Biochemist: The target is a polymerase beta nucleotidyltransferase domain-containing protein from the Rhizobium/Agrobacterium group: MNITDKQLADIRAWAAQNPLITSVQLFGSRVRGTARADSDLDVAIGAGFGEDALQTWIIHKGTWEAELRALTGLVVNVDLYHPTLAAHVRGYVEECGFEVYRQSVTGEKGA

The starting binder is a nanobody: QVQLQESGGGLVQAGGSLRLSCAASGNTSGLLVMGWYRQAPGKEREFVAAITDIGVKVYADSVKGRFTISRDNAKNTVYLQMNSLKPEDTAVYYCASINNNYWGQGTQVTVSS

Predicted complex (target, then binder):
Amino acid sequence: MNITDKQLADIRAWAAQNPLITSVQLFGSRVRGTARADSDLDVAIGAGFGEDALQTWIIHKGTWEAELRALTGLVVNVDLYHPTLAAHVRGYVEECGFEVYRQSVTGEKGA
Amino acid sequence: QVQLQESGGGLVQAGGSLRLSCAASGNTSGLLVMGWYRQAPGKEREFVAAITDIGVKVYADSVKGRFTISRDNAKNTVYLQMNSLKPEDTAVYYCASINNNYWGQGTQVTVSS
Repeated sequence: MNITDKQLADIRAWAAQNPLITSVQLFGSRVRGTARADSDLDVAIGAGFGEDALQTWIIHKGTWEAELRALTGLVVNVDLYHPTLAAHVRGYVEECGFEVYRQSVTGEKGA
Repeated sequence: QVQLQESGGGLVQAGGSLRLSCAASGNTSGLLVMGWYRQAPGKEREFVAAITDIGVKVYADSVKGRFTISRDNAKNTVYLQMNSLKPEDTAVYYCASINNNYWGQGTQVTVSS
């Protein structure tokens, strides 16, 4: 992949701070290993499985892209990952995606 | 490449109605989530409404019940019906292809009291 271990770690830490984000997956040329240095970073963000995920993504897409650009130094395109509302993004991720983050159950303490 | 062209803006009195149109041209096969944003002078651009290619609609709380988004896929056109307009709806309204960050040039809506 044309993505550094530091970039992956920074994205994971970023996602973990936002309870609206349920998953982060990368796809496209940087995952395939065919990216140029100036290629975009394609990011699929899950925001739950309900229809409110669409509203969450619409409202936050621009902010998430800007924050991820600051973290990675790359131009970022954030797509919605959703089983029915974004089936084409789901297809790209299933074909050649890389999961960076998945929200865990947060109700349990470190016991 | 996609070009988005808004129309239908203008001056209207409070309580009145306007219908905005957004015509898309170029490679329209990727227009999955279309919508409207608005920006009032001195304020940040804010989300108004969106519609998917399968007809799922989302509205900002400030416009629910007053605005209706619709889409004609055959014409590659998105509409925003704005009813019960208020002075605080005064803004430049931008059409967008949200999933791929294409933007129109904006159309002015002015609501006078």

How does it sit on the target?

Structural biologist: Numbering sequentially along each chain, binder V33 in CDR1 and I98 and N99 in CDR3 gather around target W57. In CDR2, T52 and V58 rest against target L54, V58 also meets target Q55, and V56 lies on target L85. Binder L32 touches target H88, framework F47 covers target I58, and binder N101 hydrogen bonds to target E65. These structures, like the effect of every substitution, are computed rather than measured.

Biochemist: The first round tries I54L/V58W in CDR2. What happens?

Structural biologist: Computed binding goes down sharply. Binder I54 only grazes target T84, while V58 fits against L54 and Q55 on a target helix. The variant cannot be placed reliably. Tryptophan may be too bulky for the valine's space, but neither substitution is tested alone.

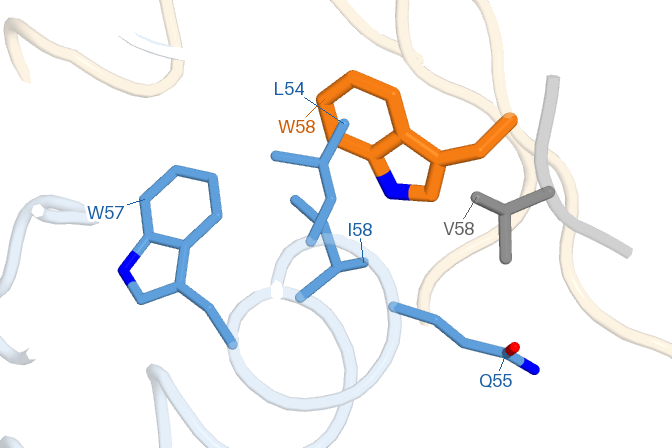
Binder V58W near target L54, Q55, W57 and I58, with the old side chain gray, the new one orange and target residues blue. These views use one predicted model apiece and draw its polar contacts as dashes; the description keeps to bonds found in a majority of the models.

Biochemist: What about N99S in CDR3?

Structural biologist: It takes computed binding down. The baseline asparagine leans on target W57, and the serine version has no dependable pose. A shorter side chain may give up that contact with nothing here to compensate.

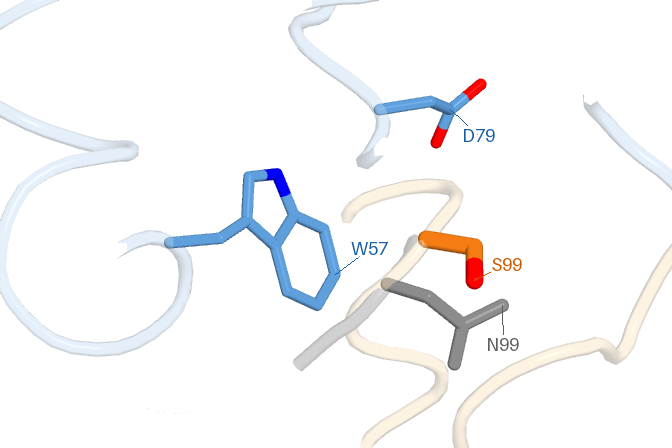
Binder N99S beside target W57 and D79.

Biochemist: And A50T in CDR2?

Structural biologist: Computed binding goes a long way down. The alanine just brushes target I58, and the prediction finds no clear position for the variant. My inference is that space beside the target helix is too tight for a branched side chain.

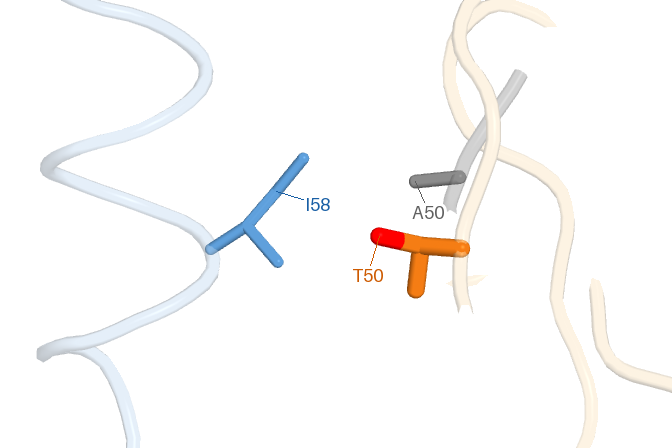
Binder A50T with target I58.

Biochemist: How does N99Y fare?

Structural biologist: Computed binding goes down. Tyrosine could in principle stack on target W57, which the asparagine touches, but no trustworthy complex emerges. The ring may be hard to accommodate.

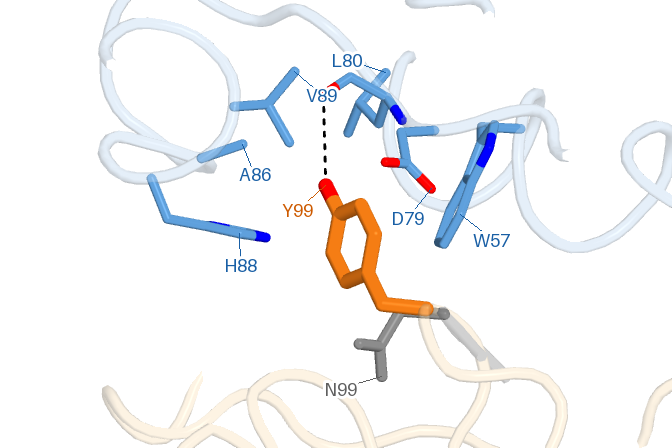
Binder N99Y among target W57, D79, L80 and H88.

Biochemist: The next round pairs I54R/V56G in CDR2.

Structural biologist: Together they send computed binding down. In the baseline, binder I54 skims target T84 and V56 rests on target L85; the new contacts are uncertain. Glycine removes a hydrophobic side chain and can loosen the loop, while arginine adds bulk and charge. Either could be responsible.

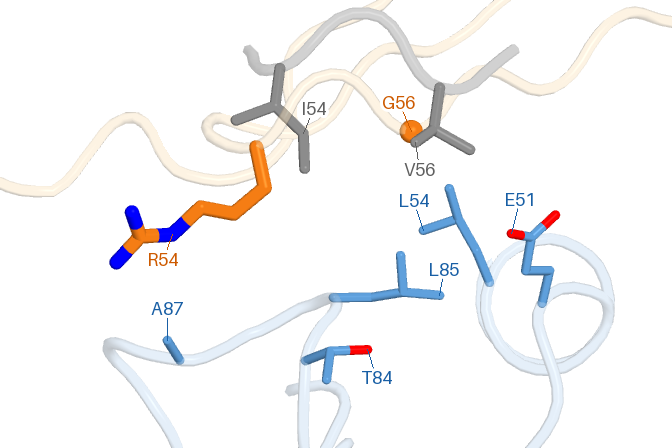
Binder I54R/V56G with target E51, L54, T84, L85 and A87.

Biochemist: What does N101L do in CDR3?

Structural biologist: Computed binding goes down steeply. The asparagine hydrogen bonds to E65 on a target helix, which a leucine side chain cannot do. The variant's placement is unresolved, but a greasy group probably suits that charged patch poorly.

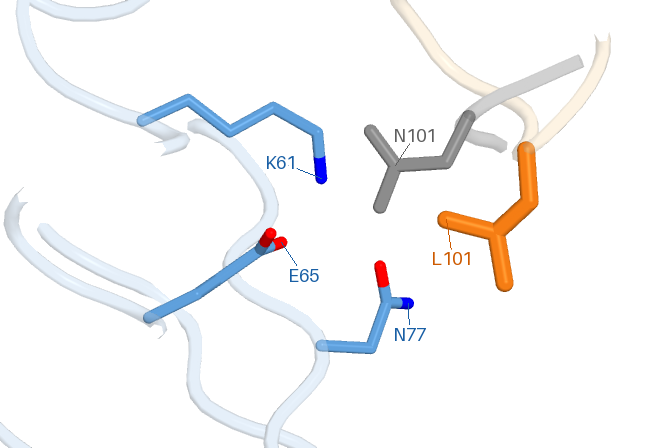
Binder N101L near target K61, E65 and N77.

Biochemist: And Y59N/I98E, spanning CDR2 and CDR3?

Structural biologist: That pair drives computed binding far down. Binder Y59 has only a glancing contact with target Q55, whereas I98 sits against target W57. With no reliable new pose, I can only suspect that a carboxylate is a poor replacement for hydrocarbon beside the indole. Losing the tyrosine may matter too.

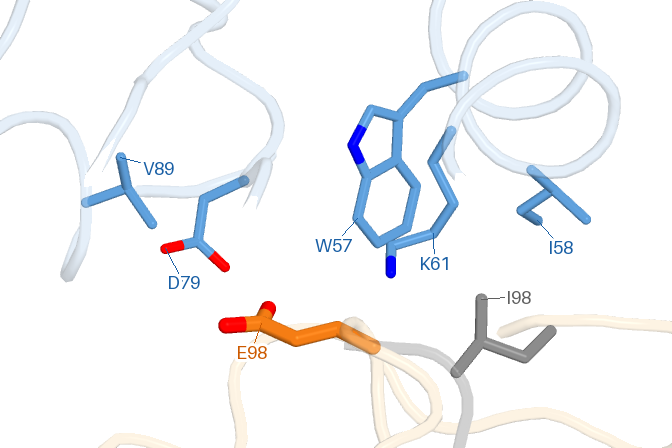
Binder I98E with target W57, I58, K61 and D79.

Biochemist: What comes of V56Y in CDR2?

Structural biologist: Computed binding holds about level. Tyrosine keeps the valine's contact with target L85 and also reaches target E51. There seems to be room for a ring, but the added contact brings no clear benefit, so the starting design remains the baseline.

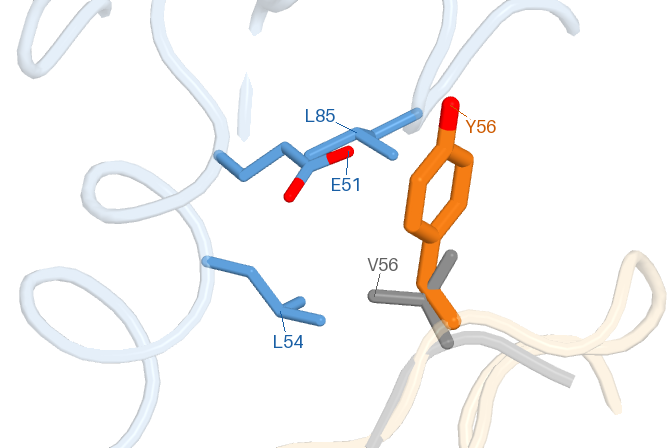
Binder V56Y alongside target E51, L54 and L85.

Biochemist: How about Y59F/I98R?

Structural biologist: Computed binding goes down heavily. Binder Y59, at the fringe of target Q55, loses just its hydroxyl, while I98 on target W57 becomes long and positively charged. No convincing pose results. Both charges at binder position 98 now accompany large losses, suggesting a hydrophobic preference, though each comes with a change at 59.

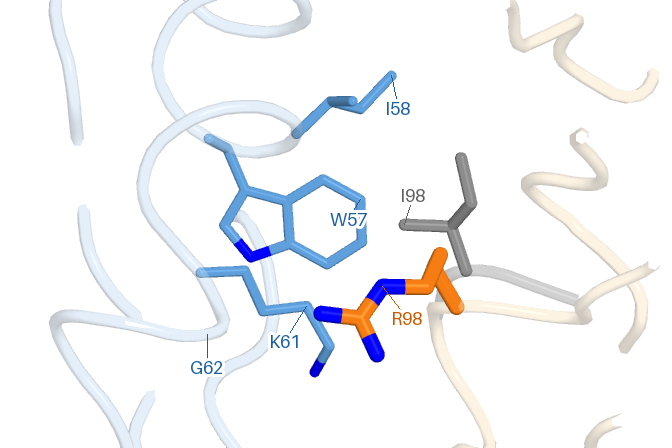
Binder I98R with target W57, I58, K61 and G62.

Biochemist: What happens with N99F?

Structural biologist: It pulls computed binding far down. What replaces the asparagine's contact with target W57 is unclear, since the complex is poorly defined. Both aromatics tried here lose ground, which suggests crowding, but the contacts don't explain why phenylalanine fares worse than tyrosine.

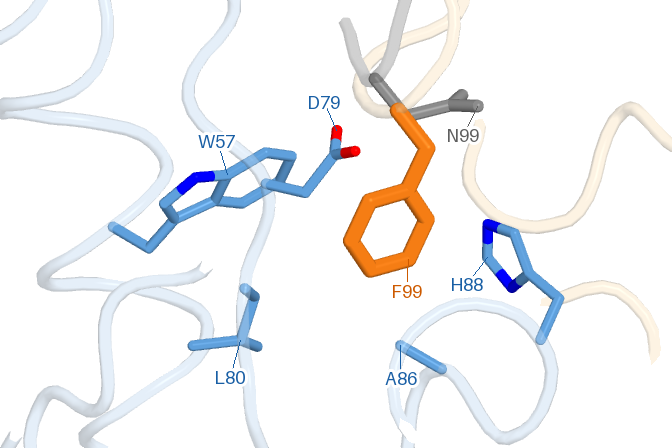
Binder N99F among target W57, D79, L80 and H88.

Biochemist: The next round is L32Q in CDR1.

Structural biologist: Computed binding goes up, and this becomes the baseline. Leucine simply lies against target H88. Glutamine nestles among target A86, H88 and V89 and hydrogen bonds to the backbone of target L80, H88 and V89. Its amide can both donate and accept hydrogen bonds, which probably suits this exposed main chain. CDR2 gains hydrogen bonds as well, from T52 to the backbone of target L85 and from D53 to that of target A87 and H88.

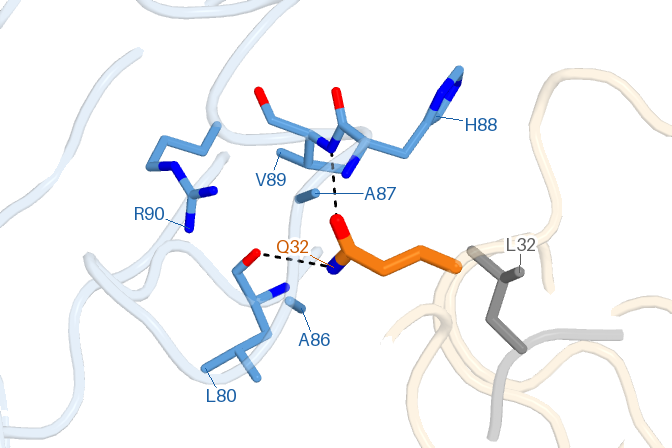
Binder L32Q with target L80, A86, H88 and V89.

Biochemist: On that baseline, what does T52L do in CDR2?

Structural biologist: Computed binding goes down, so threonine stays. It contacts target L54, L85 and A86 and hydrogen bonds to the L85 backbone. Leucine retains only the packing against target L54 and L85. Binder Q32 also loses its contact with target A86 and its bonds to the backbone of target L80 and H88, so the larger side chain seems to disturb its neighbours.

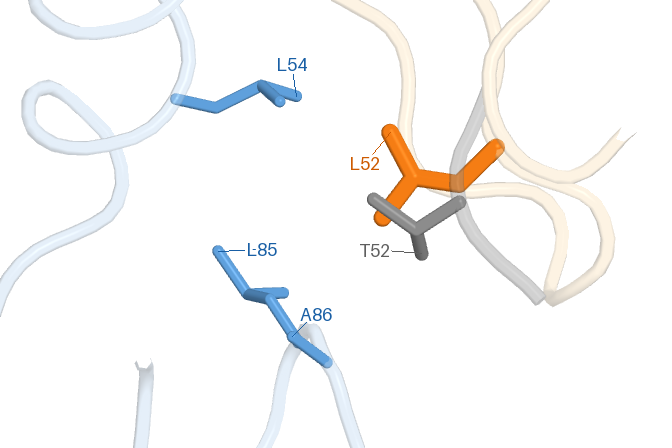
Binder T52L beside target L54, L85 and A86.

Biochemist: And G30N in CDR1?

Structural biologist: That brings computed binding up and is carried forward. Glycine hardly reaches target H88, while asparagine rests against it and hydrogen bonds to D79 on a target strand. Binder Q32 now bonds to that aspartate too, and binder N99 contacts it, although V33 loses touch with target L54. Giving the carboxylate polar partners plausibly outweighs that loss.

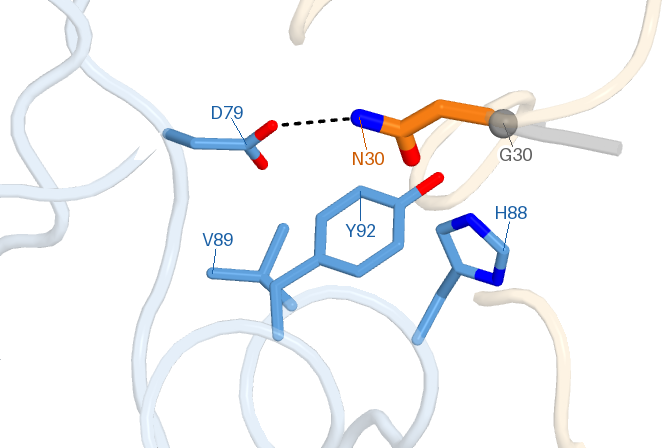
Binder G30N near target D79, H88, V89 and Y92.

Biochemist: Then comes N99S on the current baseline. What is the result?

Structural biologist: This time computed binding goes up, and serine joins the baseline. Beforehand, binder N99 touches target W57 and D79, hydrogen bonds to D79, and uses its backbone to bond to target K61 and N77. Serine keeps only the bond to D79, so the contacts alone don't explain the gain. Since the same substitution hurts the starting design, perhaps a smaller residue fits better only once binder N30 and Q32 share that aspartate.

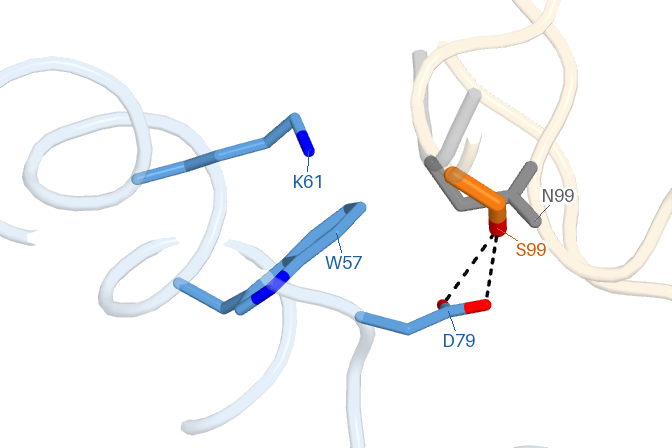
Binder N99S with target W57, K61 and D79.

Biochemist: What about N30Y/V33A, both in CDR1?

Structural biologist: Computed binding goes down by a wide margin, and the pair is dropped. In this baseline, binder N30 lies on target H88 and V33 on target W57; the variant has no credible placement. Tyrosine might crowd the histidine, or alanine might leave a gap beside the tryptophan. This round cannot separate them.

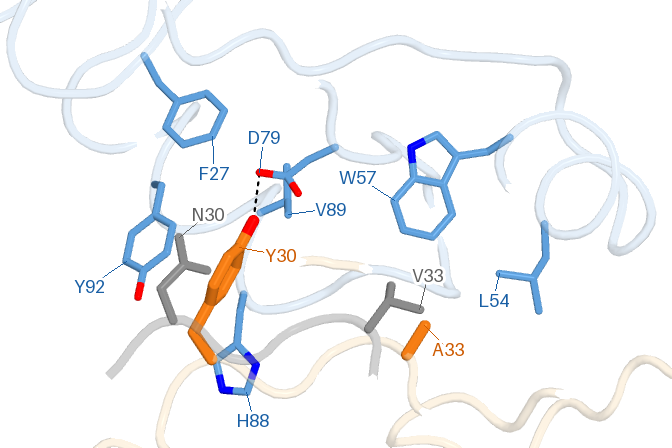
Binder N30Y/V33A among target F27, W57, D79, H88 and Y92.

Biochemist: And V56T/I98L, in CDR2 and CDR3?

Structural biologist: Computed binding goes up, and both are kept. Threonine, shaped much like valine, preserves the contact with target L85 and adds a hydrogen bond to its backbone. Leucine, like the isoleucine before it, sits against target W57 and K61 and bonds to K61 through its own backbone. Elsewhere, binder V33 gains contact with target L80, binder A50 settles against target I58, and binder N101 bonds to target K61. Neither substitution can be credited alone.

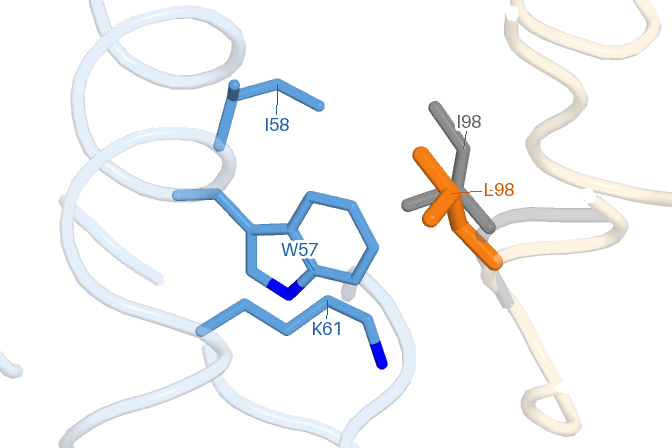
Binder I98L beside target W57, I58 and K61.

Biochemist: Which design comes out best overall?

Structural biologist: The one carrying G30N/L32Q/V56T/I98L/N99S. Its computed binding is far above the start, and its interface is predicted with confidence: QVQLQESGGGLVQAGGSLRLSCAASGNTSNLQVMGWYRQAPGKEREFVAAITDIGTKVYADSVKGRFTISRDNAKNTVYLQMNSLKPEDTAVYYCASLSNNYWGQGTQVTVSS

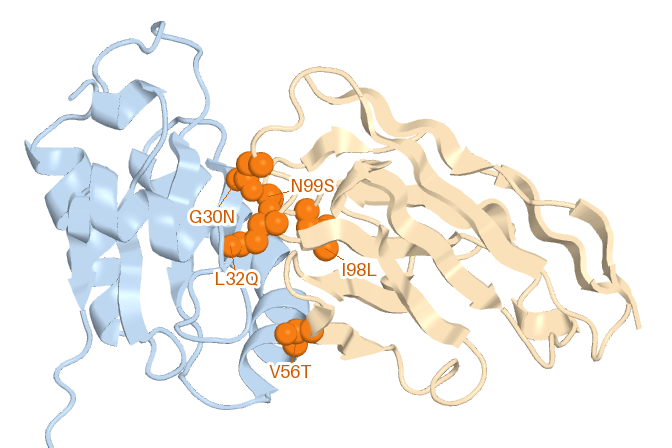
The whole final complex, with the target pale blue, the binder pale orange and side chains that differ from the start as orange spheres.

Biochemist: So what does this target want from a binder?

Structural biologist: The predictions favor compact polar side chains facing target D79, L80 and the stretch from L85 to V89. That means amides at binder positions 30 and 32 and, with those present, serine at 99, all bonding to target D79. Binder Q32, T52, D53 and T56 supply hydrogen bonds to the target's backbone, although position 56 also tolerates valine or tyrosine.

Along the target helix bearing L54, W57 and I58, they favor hydrophobic packing from binder V33, F47, V58 and L98, with a small alanine at 50. Binder position 101 is best left as asparagine, reaching target K61, E65 and N77.

They disfavor phenylalanine or tyrosine at binder position 99, at least in the starting design, along with threonine at 50 and leucine at 52 or 101. On the weaker evidence of paired substitutions, they also argue against charge at 98, large rings at 30 or 58, and trimming the side chains at 33 or 56.